Side-chain swaps in a minibinder for a TerD domain

The target was a TerD domain-containing protein from Alphaproteobacteria: MMSLPIALNVSADHPKITVGLSWEPVSDNGRSSVISDPIAQDADLSCFLFDGAGALIDSITPVAPQREKYRQKVFHTGDHTDGGSEFEDEEIQVWLSHLDESIAGIAFGVSTKGAILLQDLNRPKFVVMDATSLEVFYSQNLSDVEGTPAEDAAQWQYIAGAALRDKQNSDKWNFVPVGAYLADIQDISNLMQEHCS

The starting design was an 85-residue helical minibinder: QNEEFIRELIEEIKELQREIDSKNPDSYKNARKKLEKIKDRFLKRAEDSNVDEEVLDFVRRKIRRMMYRFWFNMNDRDDYERRRR

This is the structural model for those sequences.
Amino acid sequence: MMSLPIALNVSADHPKITVGLSWEPVSDNGRSSVISDPIAQDADLSCFLFDGAGALIDSITPVAPQREKYRQKVFHTGDHTDGGSEFEDEEIQVWLSHLDESIAGIAFGVSTKGAILLQDLNRPKFVVMDATSLEVFYSQNLSDVEGTPAEDAAQWQYIAGAALRDKQNSDKWNFVPVGAYLADIQDISNLMQEHCS
Amino acid sequence: QNEEFIRELIEEIKELQREIDSKNPDSYKNARKKLEKIKDRFLKRAEDSNVDEEVLDFVRRKIRRMMYRFWFNMNDRDDYERRRR
């Protein structure tokens, strides 16, 4: 069953949302002497813009944040913008009212590097909030995600959810939790049809 | 410009961060209340502030990063302790 949409009632003065991905670095927390490998856990937050037919328009990723193209529309803050924190985090800021009318939605994906699964991350969190008022619209503990990516999907994405224009008022936006793996982001239209109808 | 307001908030955030980093269960008891007070005071003062918006966004990010830690650490901690009792 699809989750109910969550209205994204952003502050009028500075109408933007922040989507955050956060996790803790590996630590010695008093467990047995069996210590995790020193391999740094690394996760990436990305977003994917799509049109009313669900076709992918563009991808905004840590390695291709496209800051000039999406200036004042979508801003990926990137990894390690605050190197003093014990948490690792990435944020994507979206000015929903600035998105071109052809953009019907924006999906938010999480991926990891190498053979690491989302369940392998230390306390991974996905959060959607009003960037100005700091109201939390949605949060998810990614340790609880079900399933794993397809074995041969080198560039999989876990789609945590999407911001979609409201069907009755396209100036309004809703967040819809999804919770599904895509082996190829080009197939996002199939996934979004399940959640847009 | 009221740089003292900003400096005071940053110091309060740092102190709260140290309390949460201790991972002491008693520290968690007050952390939510303290974070809410910091957030509310910032939001109220920022509304009438003539501080540069870039500086306000910097503080907002500091508060957001604390919220990531606070919400999930406090929820995980409280939930864990409830299950263990």

All structures and outcomes here were model predictions, untested by experiment. The binder's third helix lay across the target's strands, with Tyr68 against target Gly20, Ser22, Glu91 and Val127, and several basic side chains meeting acidic ones. Its second helix touched the loop carrying target Ser133 and Leu134. Each step swapped binder residues in the parent, the best design up to then.

Consider first Leu43→Asn, Tyr68→Phe and Phe72→Met, which together worsened predicted binding. No reliable pose emerged. Phenylalanine lacks the hydroxyl that Tyr68 probably used to hydrogen-bond with target Glu91, though altered packing against target Ser133 and Lys125 may also have mattered.

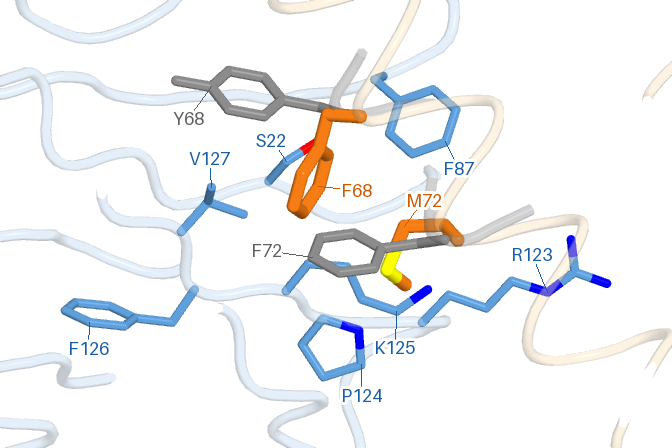
Tyr68→Phe and Phe72→Met overlaid on the parent's pose near target Ser22, Lys125 and Val127, with old side chains gray, new ones orange and target residues blue. These views use one predicted model apiece and draw its polar contacts as dashes; the discussion ignores those that don't recur across predictions.

In step 2, Glu53→Ser, Arg61→Lys, Arg64→Lys and Arg69→Met were predicted to weaken binding greatly, leaving the placement uncertain. The three arginines had formed salt bridges with target Asp89, Glu91 and Glu86. Lysine keeps the charge but lacks arginine's broad hydrogen-bonding head, and methionine is neutral.

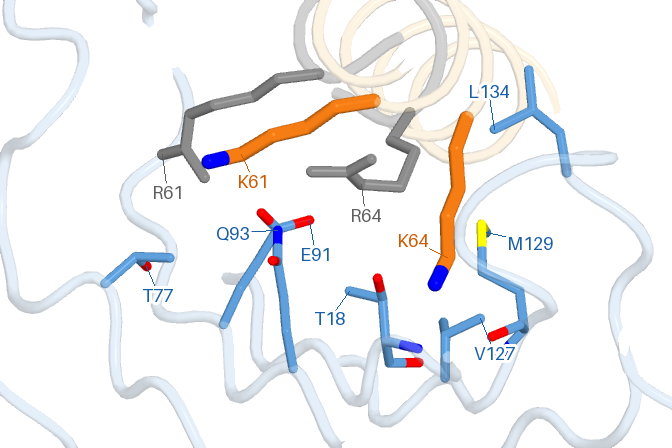
Arg64→Lys and Arg61→Lys on the parent's pose, near target Thr18, Glu91 and Met129.

Following Arg61→Tyr, Lys62→Arg and Ile63→Val, the target was expected to be bound less well. The complex could not be modelled reliably. Tyrosine could not replace Arg61's charge beside target Asp89 and Glu91, and valine offered target Leu134 less surface. Position 62, which had paired with target Asp82, stayed positive.

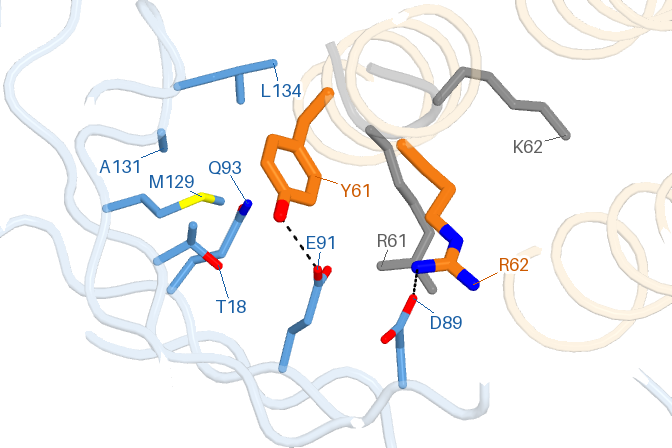
Arg61→Tyr and Lys62→Arg near target Asp89 and Glu91.

The variant with Glu53→Ala, Leu56→Val, Arg65→Lys and Asn73→Ala was a much weaker predicted binder than the parent, with no settled pose. Only Arg65 had made substantial contacts, reaching target Asp82, Ser85 and Asp89, but the four swaps could not be judged separately.

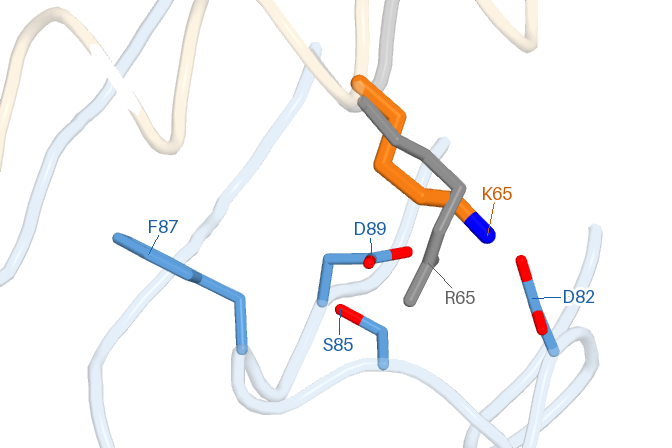
Arg65→Lys on the parent's pose, near target Asp82, Ser85 and Asp89.

For Leu43→Gln, Arg60→Gly and Arg69→Gln, we expected far weaker binding. Its position on the target was unresolved. Glycine removed the side chain resting on target Thr132 and may have loosened the third helix, while glutamine at 69 gave up the charge facing target Glu86.

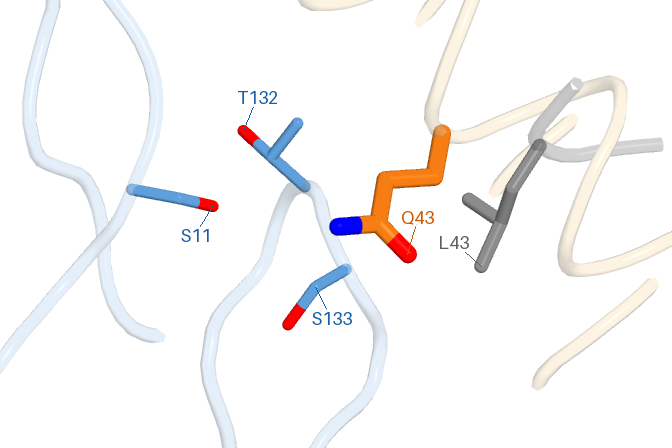
Leu43→Gln near target Thr132 and Ser133.

Step 6 combined Asp21→Gln, Leu43→Tyr, Arg60→Met and Arg65→Phe, which sharply worsened predicted binding. No dependable complex formed in the model. Removing Asp21's negative charge near target Glu86 might have eased repulsion, but phenylalanine at 65 could not sustain salt bridges with target Asp82 and Asp89.

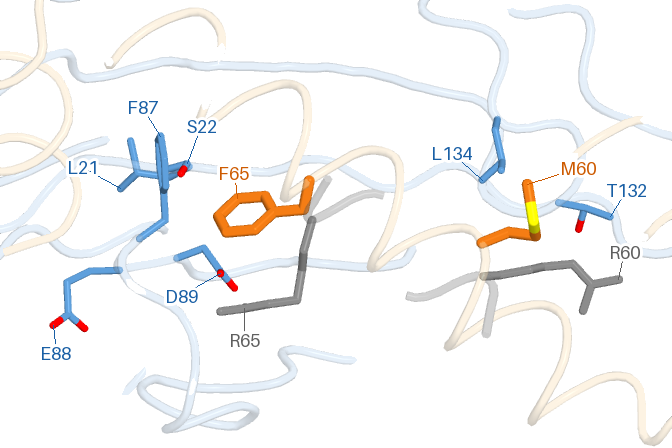
Arg65→Phe and Arg60→Met on the parent's pose, near target Phe87, Asp89 and Thr132.

Asp21→Leu, Arg60→Tyr, Met67→His and Arg69→Glu were predicted to weaken binding severely. The pose was again doubtful. Glutamate put a negative charge where Arg69 had paired with target Glu86, a plausible source of repulsion. Met67 had only grazed target Met129, Leu134 and Val136.

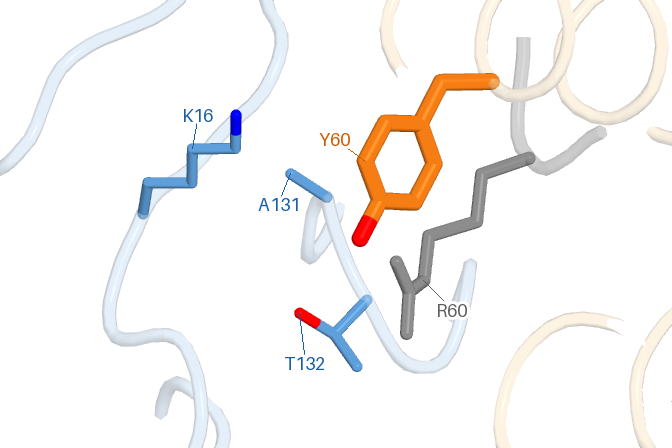
Arg60→Tyr near target Lys16 and Thr132.

After Asp21→Met, Lys39→Ala, Leu43→Val and Arg61→His, the target was predicted to be held far less well, in no clear orientation. Shorter side chains at 39 and 43 probably covered less of target Leu134 and Ser133. Histidine, mostly neutral, was an unlikely substitute in Arg61's salt bridges.

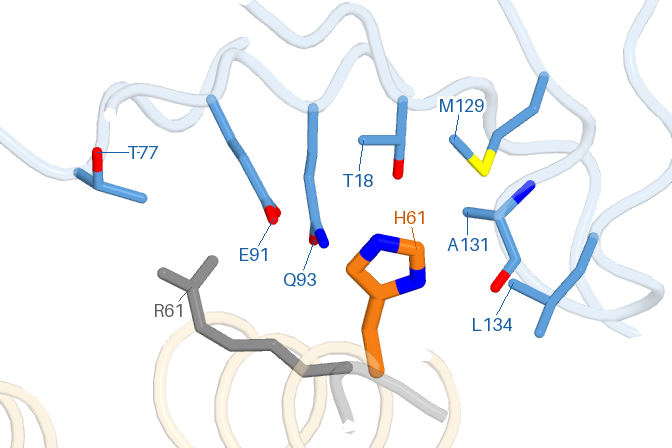
Arg61→His near target Thr18, Glu91 and Gln93.

Set against the parent, the variant carrying Arg65→Lys, Phe72→Arg, Asn73→Ala and Arg83→Ala was a far weaker binder in the model. It could not be placed reliably. Phe72 had rested on target Lys125 and Ser139, whereas Asn73 and Arg83 had contributed little contact. The swaps at 65 and 73 repeated step 4, and the cause remained unclear.

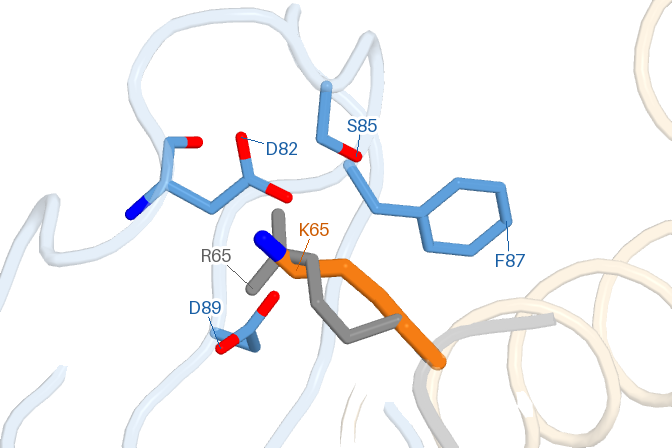
Arg65→Lys on the parent's pose, beside target Asp82, Phe87 and Asp89.

With Lys23→Glu, Leu43→Val, Arg64→Leu and Arg65→Leu, expected binding fell far below the parent's, and no trustworthy pose remained. Leucine might mimic Arg64's packing against target Met129 and Leu134, but neither new leucine could neutralize target Asp82, Asp89 or Glu91.

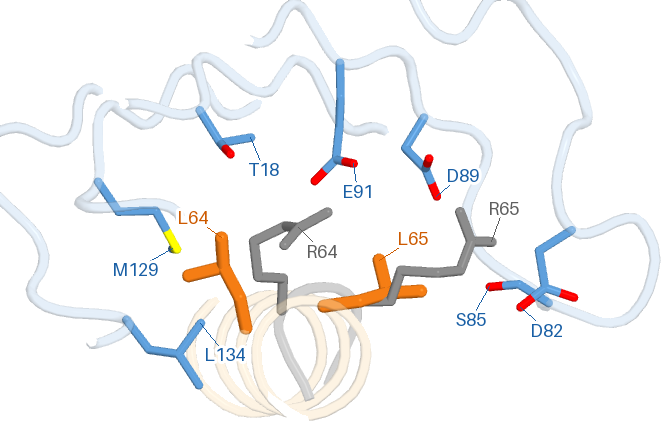
Arg64→Leu and Arg65→Leu on the parent's pose, near target Asp89, Glu91 and Met129.

Step 11 brought Arg60→Phe, Arg64→Asn, Met67→Ile and Arg69→Trp, which greatly worsened predicted binding. The docking was uncertain. Three positive charges disappeared, and asparagine was probably too short to both cover target Met129 and Leu134 and reach target Glu91, as Arg64 had.

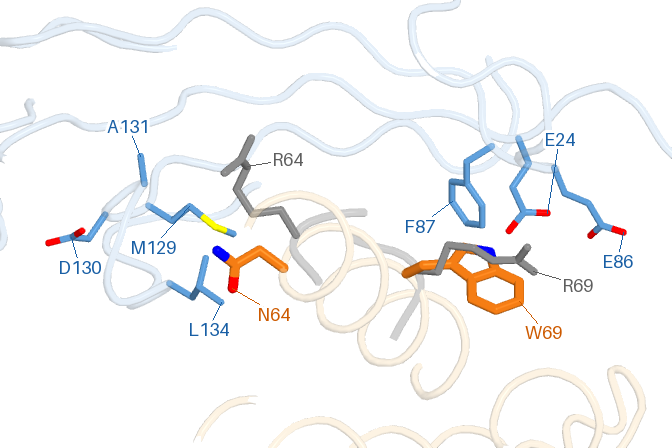
Arg64→Asn and Arg69→Trp on the parent's pose, near target Glu86, Phe87 and Met129.

Lys23→Gly, Trp71→Leu, Phe72→Lys and Asn75→Asp were predicted to strengthen binding greatly, and this variant became the parent. The pose shifted. Where Trp71 had only brushed target Val136, Leu71 nestled against target Lys125 and Val127. Lys72 kept contact with target Lys125, added a hydrogen bond to target Ser22 and formed a salt bridge with target Glu24. Position 75, previously without a steady partner, now paired with target Lys125 and touched target Asn141. Position 23, in a loop, still made no lasting contact.

Elsewhere, Lys39 gained a hydrogen bond to the backbone of target Leu134, Arg65 lost its links to target Asp82 and Ser85, and binder Asp79 approached the like charge of target Asp144. Matching the target's neighboring opposite charges plausibly helped, although no swap was isolated. Arginine at 72 had accompanied a loss in step 9, so a positive charge there did not guarantee a gain.

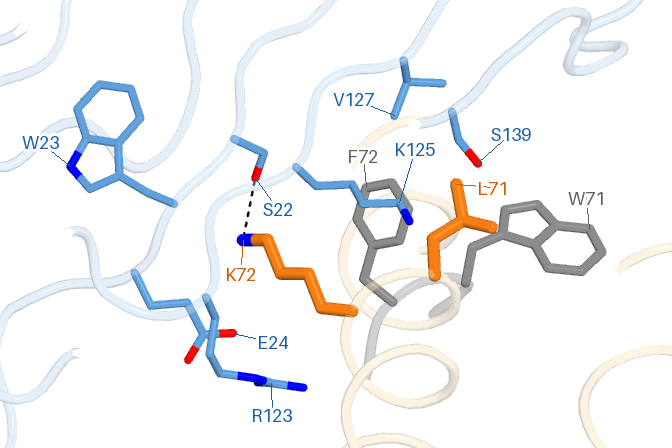
Phe72→Lys and Trp71→Leu near target Ser22, Glu24, Lys125 and Val127.

Following Lys39→Asn, Arg61→Val, Lys72→Gly and Asp75→Glu, the target was expected to be bound much more weakly than by the new parent. No convincing pose survived. Glycine could not reach target Ser22 or Glu24, and valine could not keep Arg61's salt bridges. Glutamate preserved the charge facing target Lys125 but lengthened the side chain.

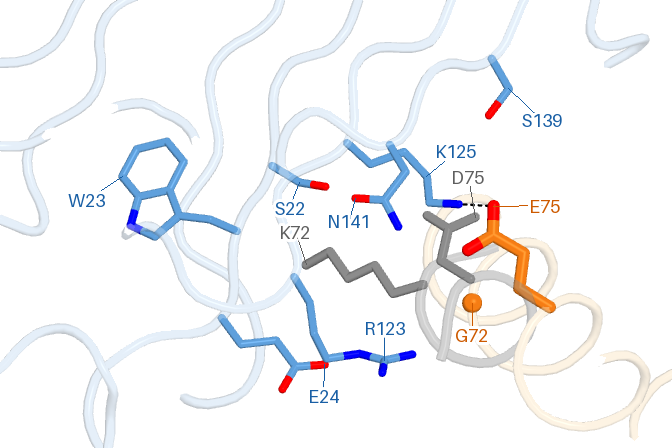
Lys72→Gly and Asp75→Glu near target Glu24, Lys125 and Asn141.

The Ile63→Met, Lys72→Ser and Arg83→Lys variant was a much weaker predicted binder, with an undetermined placement. Serine lacked the reach and charge with which Lys72 had engaged target Glu24. That seemed a likely cause, although methionine also changed the shape presented to target Leu134.

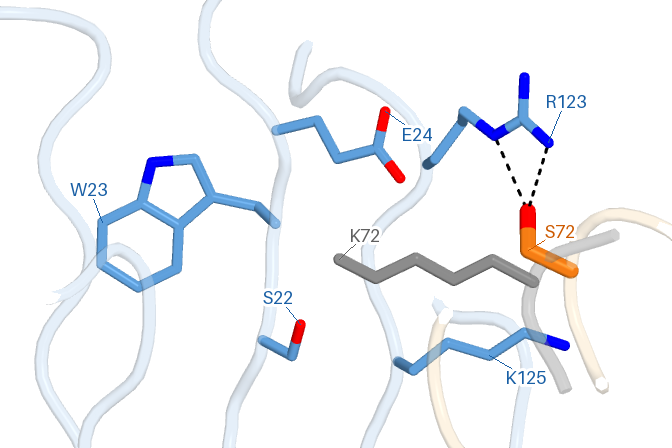
Lys72→Ser near target Ser22, Glu24 and Arg123.

For Arg65→His, Arg69→His, Asp76→Trp and Arg83→Tyr, we expected binding far below the parent's. Here a pose could be examined. Both histidines only skimmed the target, and position 65 lost its salt bridges with target Glu88 and Asp89. Trp76 lost Asp76's pairing with target Arg123, while position 83 stayed out of steady contact. Arg61's salt bridges vanished too. Extra packing by Leu43 and Tyr68 apparently could not compensate for so many lost charge pairs.

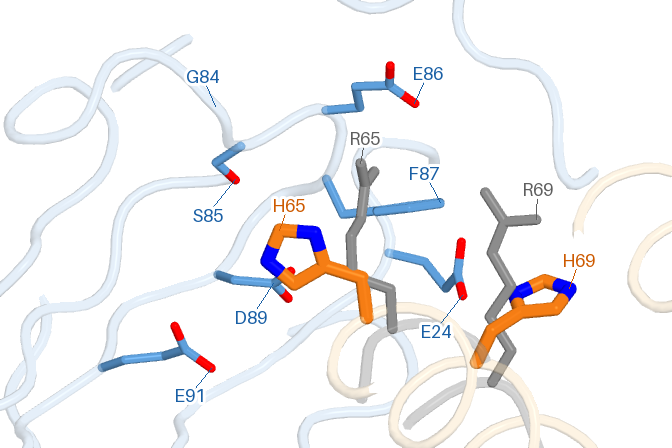
Arg65→His and Arg69→His near target Glu24, Phe87 and Asp89.

Step 16 introduced Lys39→Glu, Arg64→His and Asn73→Leu, which markedly worsened predicted binding and left the pose in doubt. Glutamate could not donate Lys39's hydrogen bond to the backbone of target Leu134, and histidine was unlikely to keep Arg64's salt bridge with target Glu91. Leucine also ruled out Asn73's side-chain hydrogen bonding with target Arg123.

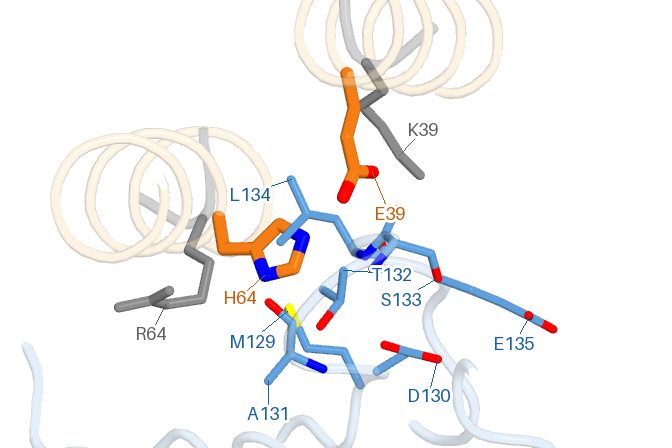
Arg64→His and Lys39→Glu on the parent's pose, near target Met129, Leu134 and Glu135.

Arg65→Lys, Met67→Ile and Asn73→Ala were predicted to strengthen binding, and all three were carried forward. Lys65 kept the salt bridge with target Asp89, lost the one with target Glu88 and leaned on target Phe87. Ile67 touched target Met129 and Leu134 more lightly than methionine had, and Ala73 gave up the hydrogen bond to target Arg123.

These local changes did not readily explain the gain. It may have come from neighbors, since Leu43 reached target Leu134, Arg60 hydrogen-bonded to the backbone of target Thr132, and Arg61 paired with target Asp82. Each swap had appeared in a losing variant of the starting design, which suggested that accompanying swaps or the shifted pose mattered.

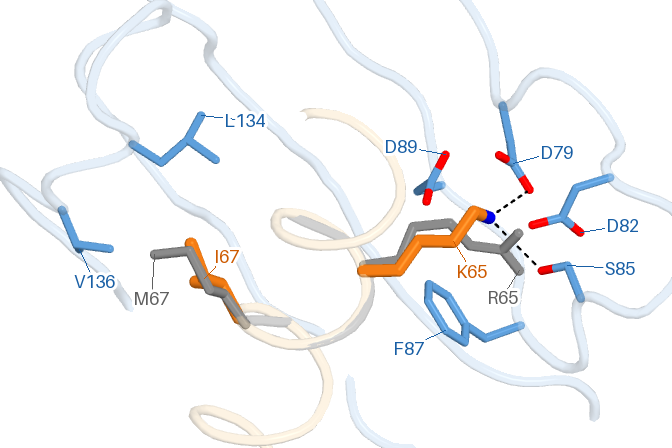
Arg65→Lys and Met67→Ile near target Phe87, Asp89 and Leu134.

After Arg64→Lys, Tyr68→Val, Lys72→Leu and Asp75→Tyr, the target was predicted to be bound far less well, without a credible pose. Valine was probably too small to replace Tyr68's broad contact with the strands and could not hydrogen-bond to target Glu91. Leucine and tyrosine removed the charges facing target Glu24 and Lys125.

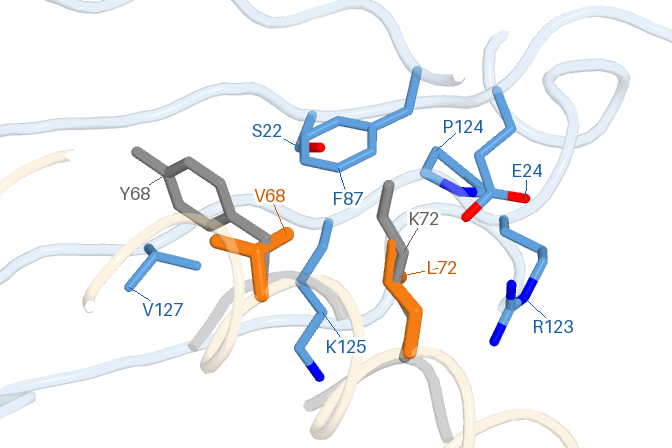
Tyr68→Val and Lys72→Leu on the parent's pose, near target Ser22, Glu24 and Val127.

The best design came from step 17. It had a confidently modelled interface and far stronger predicted binding than the start, and it carried Lys23→Gly, Arg65→Lys, Met67→Ile, Trp71→Leu, Phe72→Lys, Asn73→Ala and Asn75→Asp.

Its sequence was: QNEEFIRELIEEIKELQREIDSGNPDSYKNARKKLEKIKDRFLKRAEDSNVDEEVLDFVRRKIRKMIYRFLKAMDDRDDYERRRR

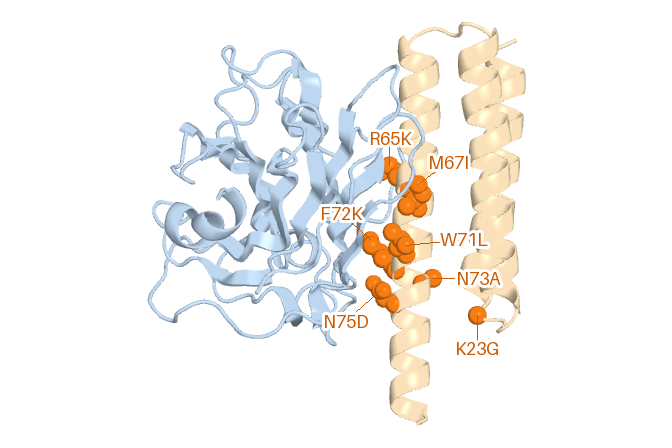
The final complex, with the target pale blue, the binder pale orange and side chains differing from the start as orange spheres.

Overall, the predictions favored a helix that covered the target's strands and matched the charges around them, though grouped swaps left each individual preference an inference. At the center, they favored tyrosine at binder position 68, packing broadly and hydrogen-bonding to target Glu91, with leucine at 71 against target Val127. Long, positive side chains suited 61, 64, 65 and 72, facing target Asp82, Glu91, Asp89 and Glu24 respectively, with arginine at the first two and lysine at the others. Aspartates at 75 and 76 complemented target Lys125 and Arg123. Around the target's Thr132 to Leu134 loop, binder Leu43 and Ile63 supplied nonpolar packing, while Lys39 and Arg60 donated hydrogen bonds to the backbone. The predictions argued against neutralizing the paired charges, replacing Tyr68 or shortening Lys72, and against dismissing a swap because one combination containing it had fared poorly.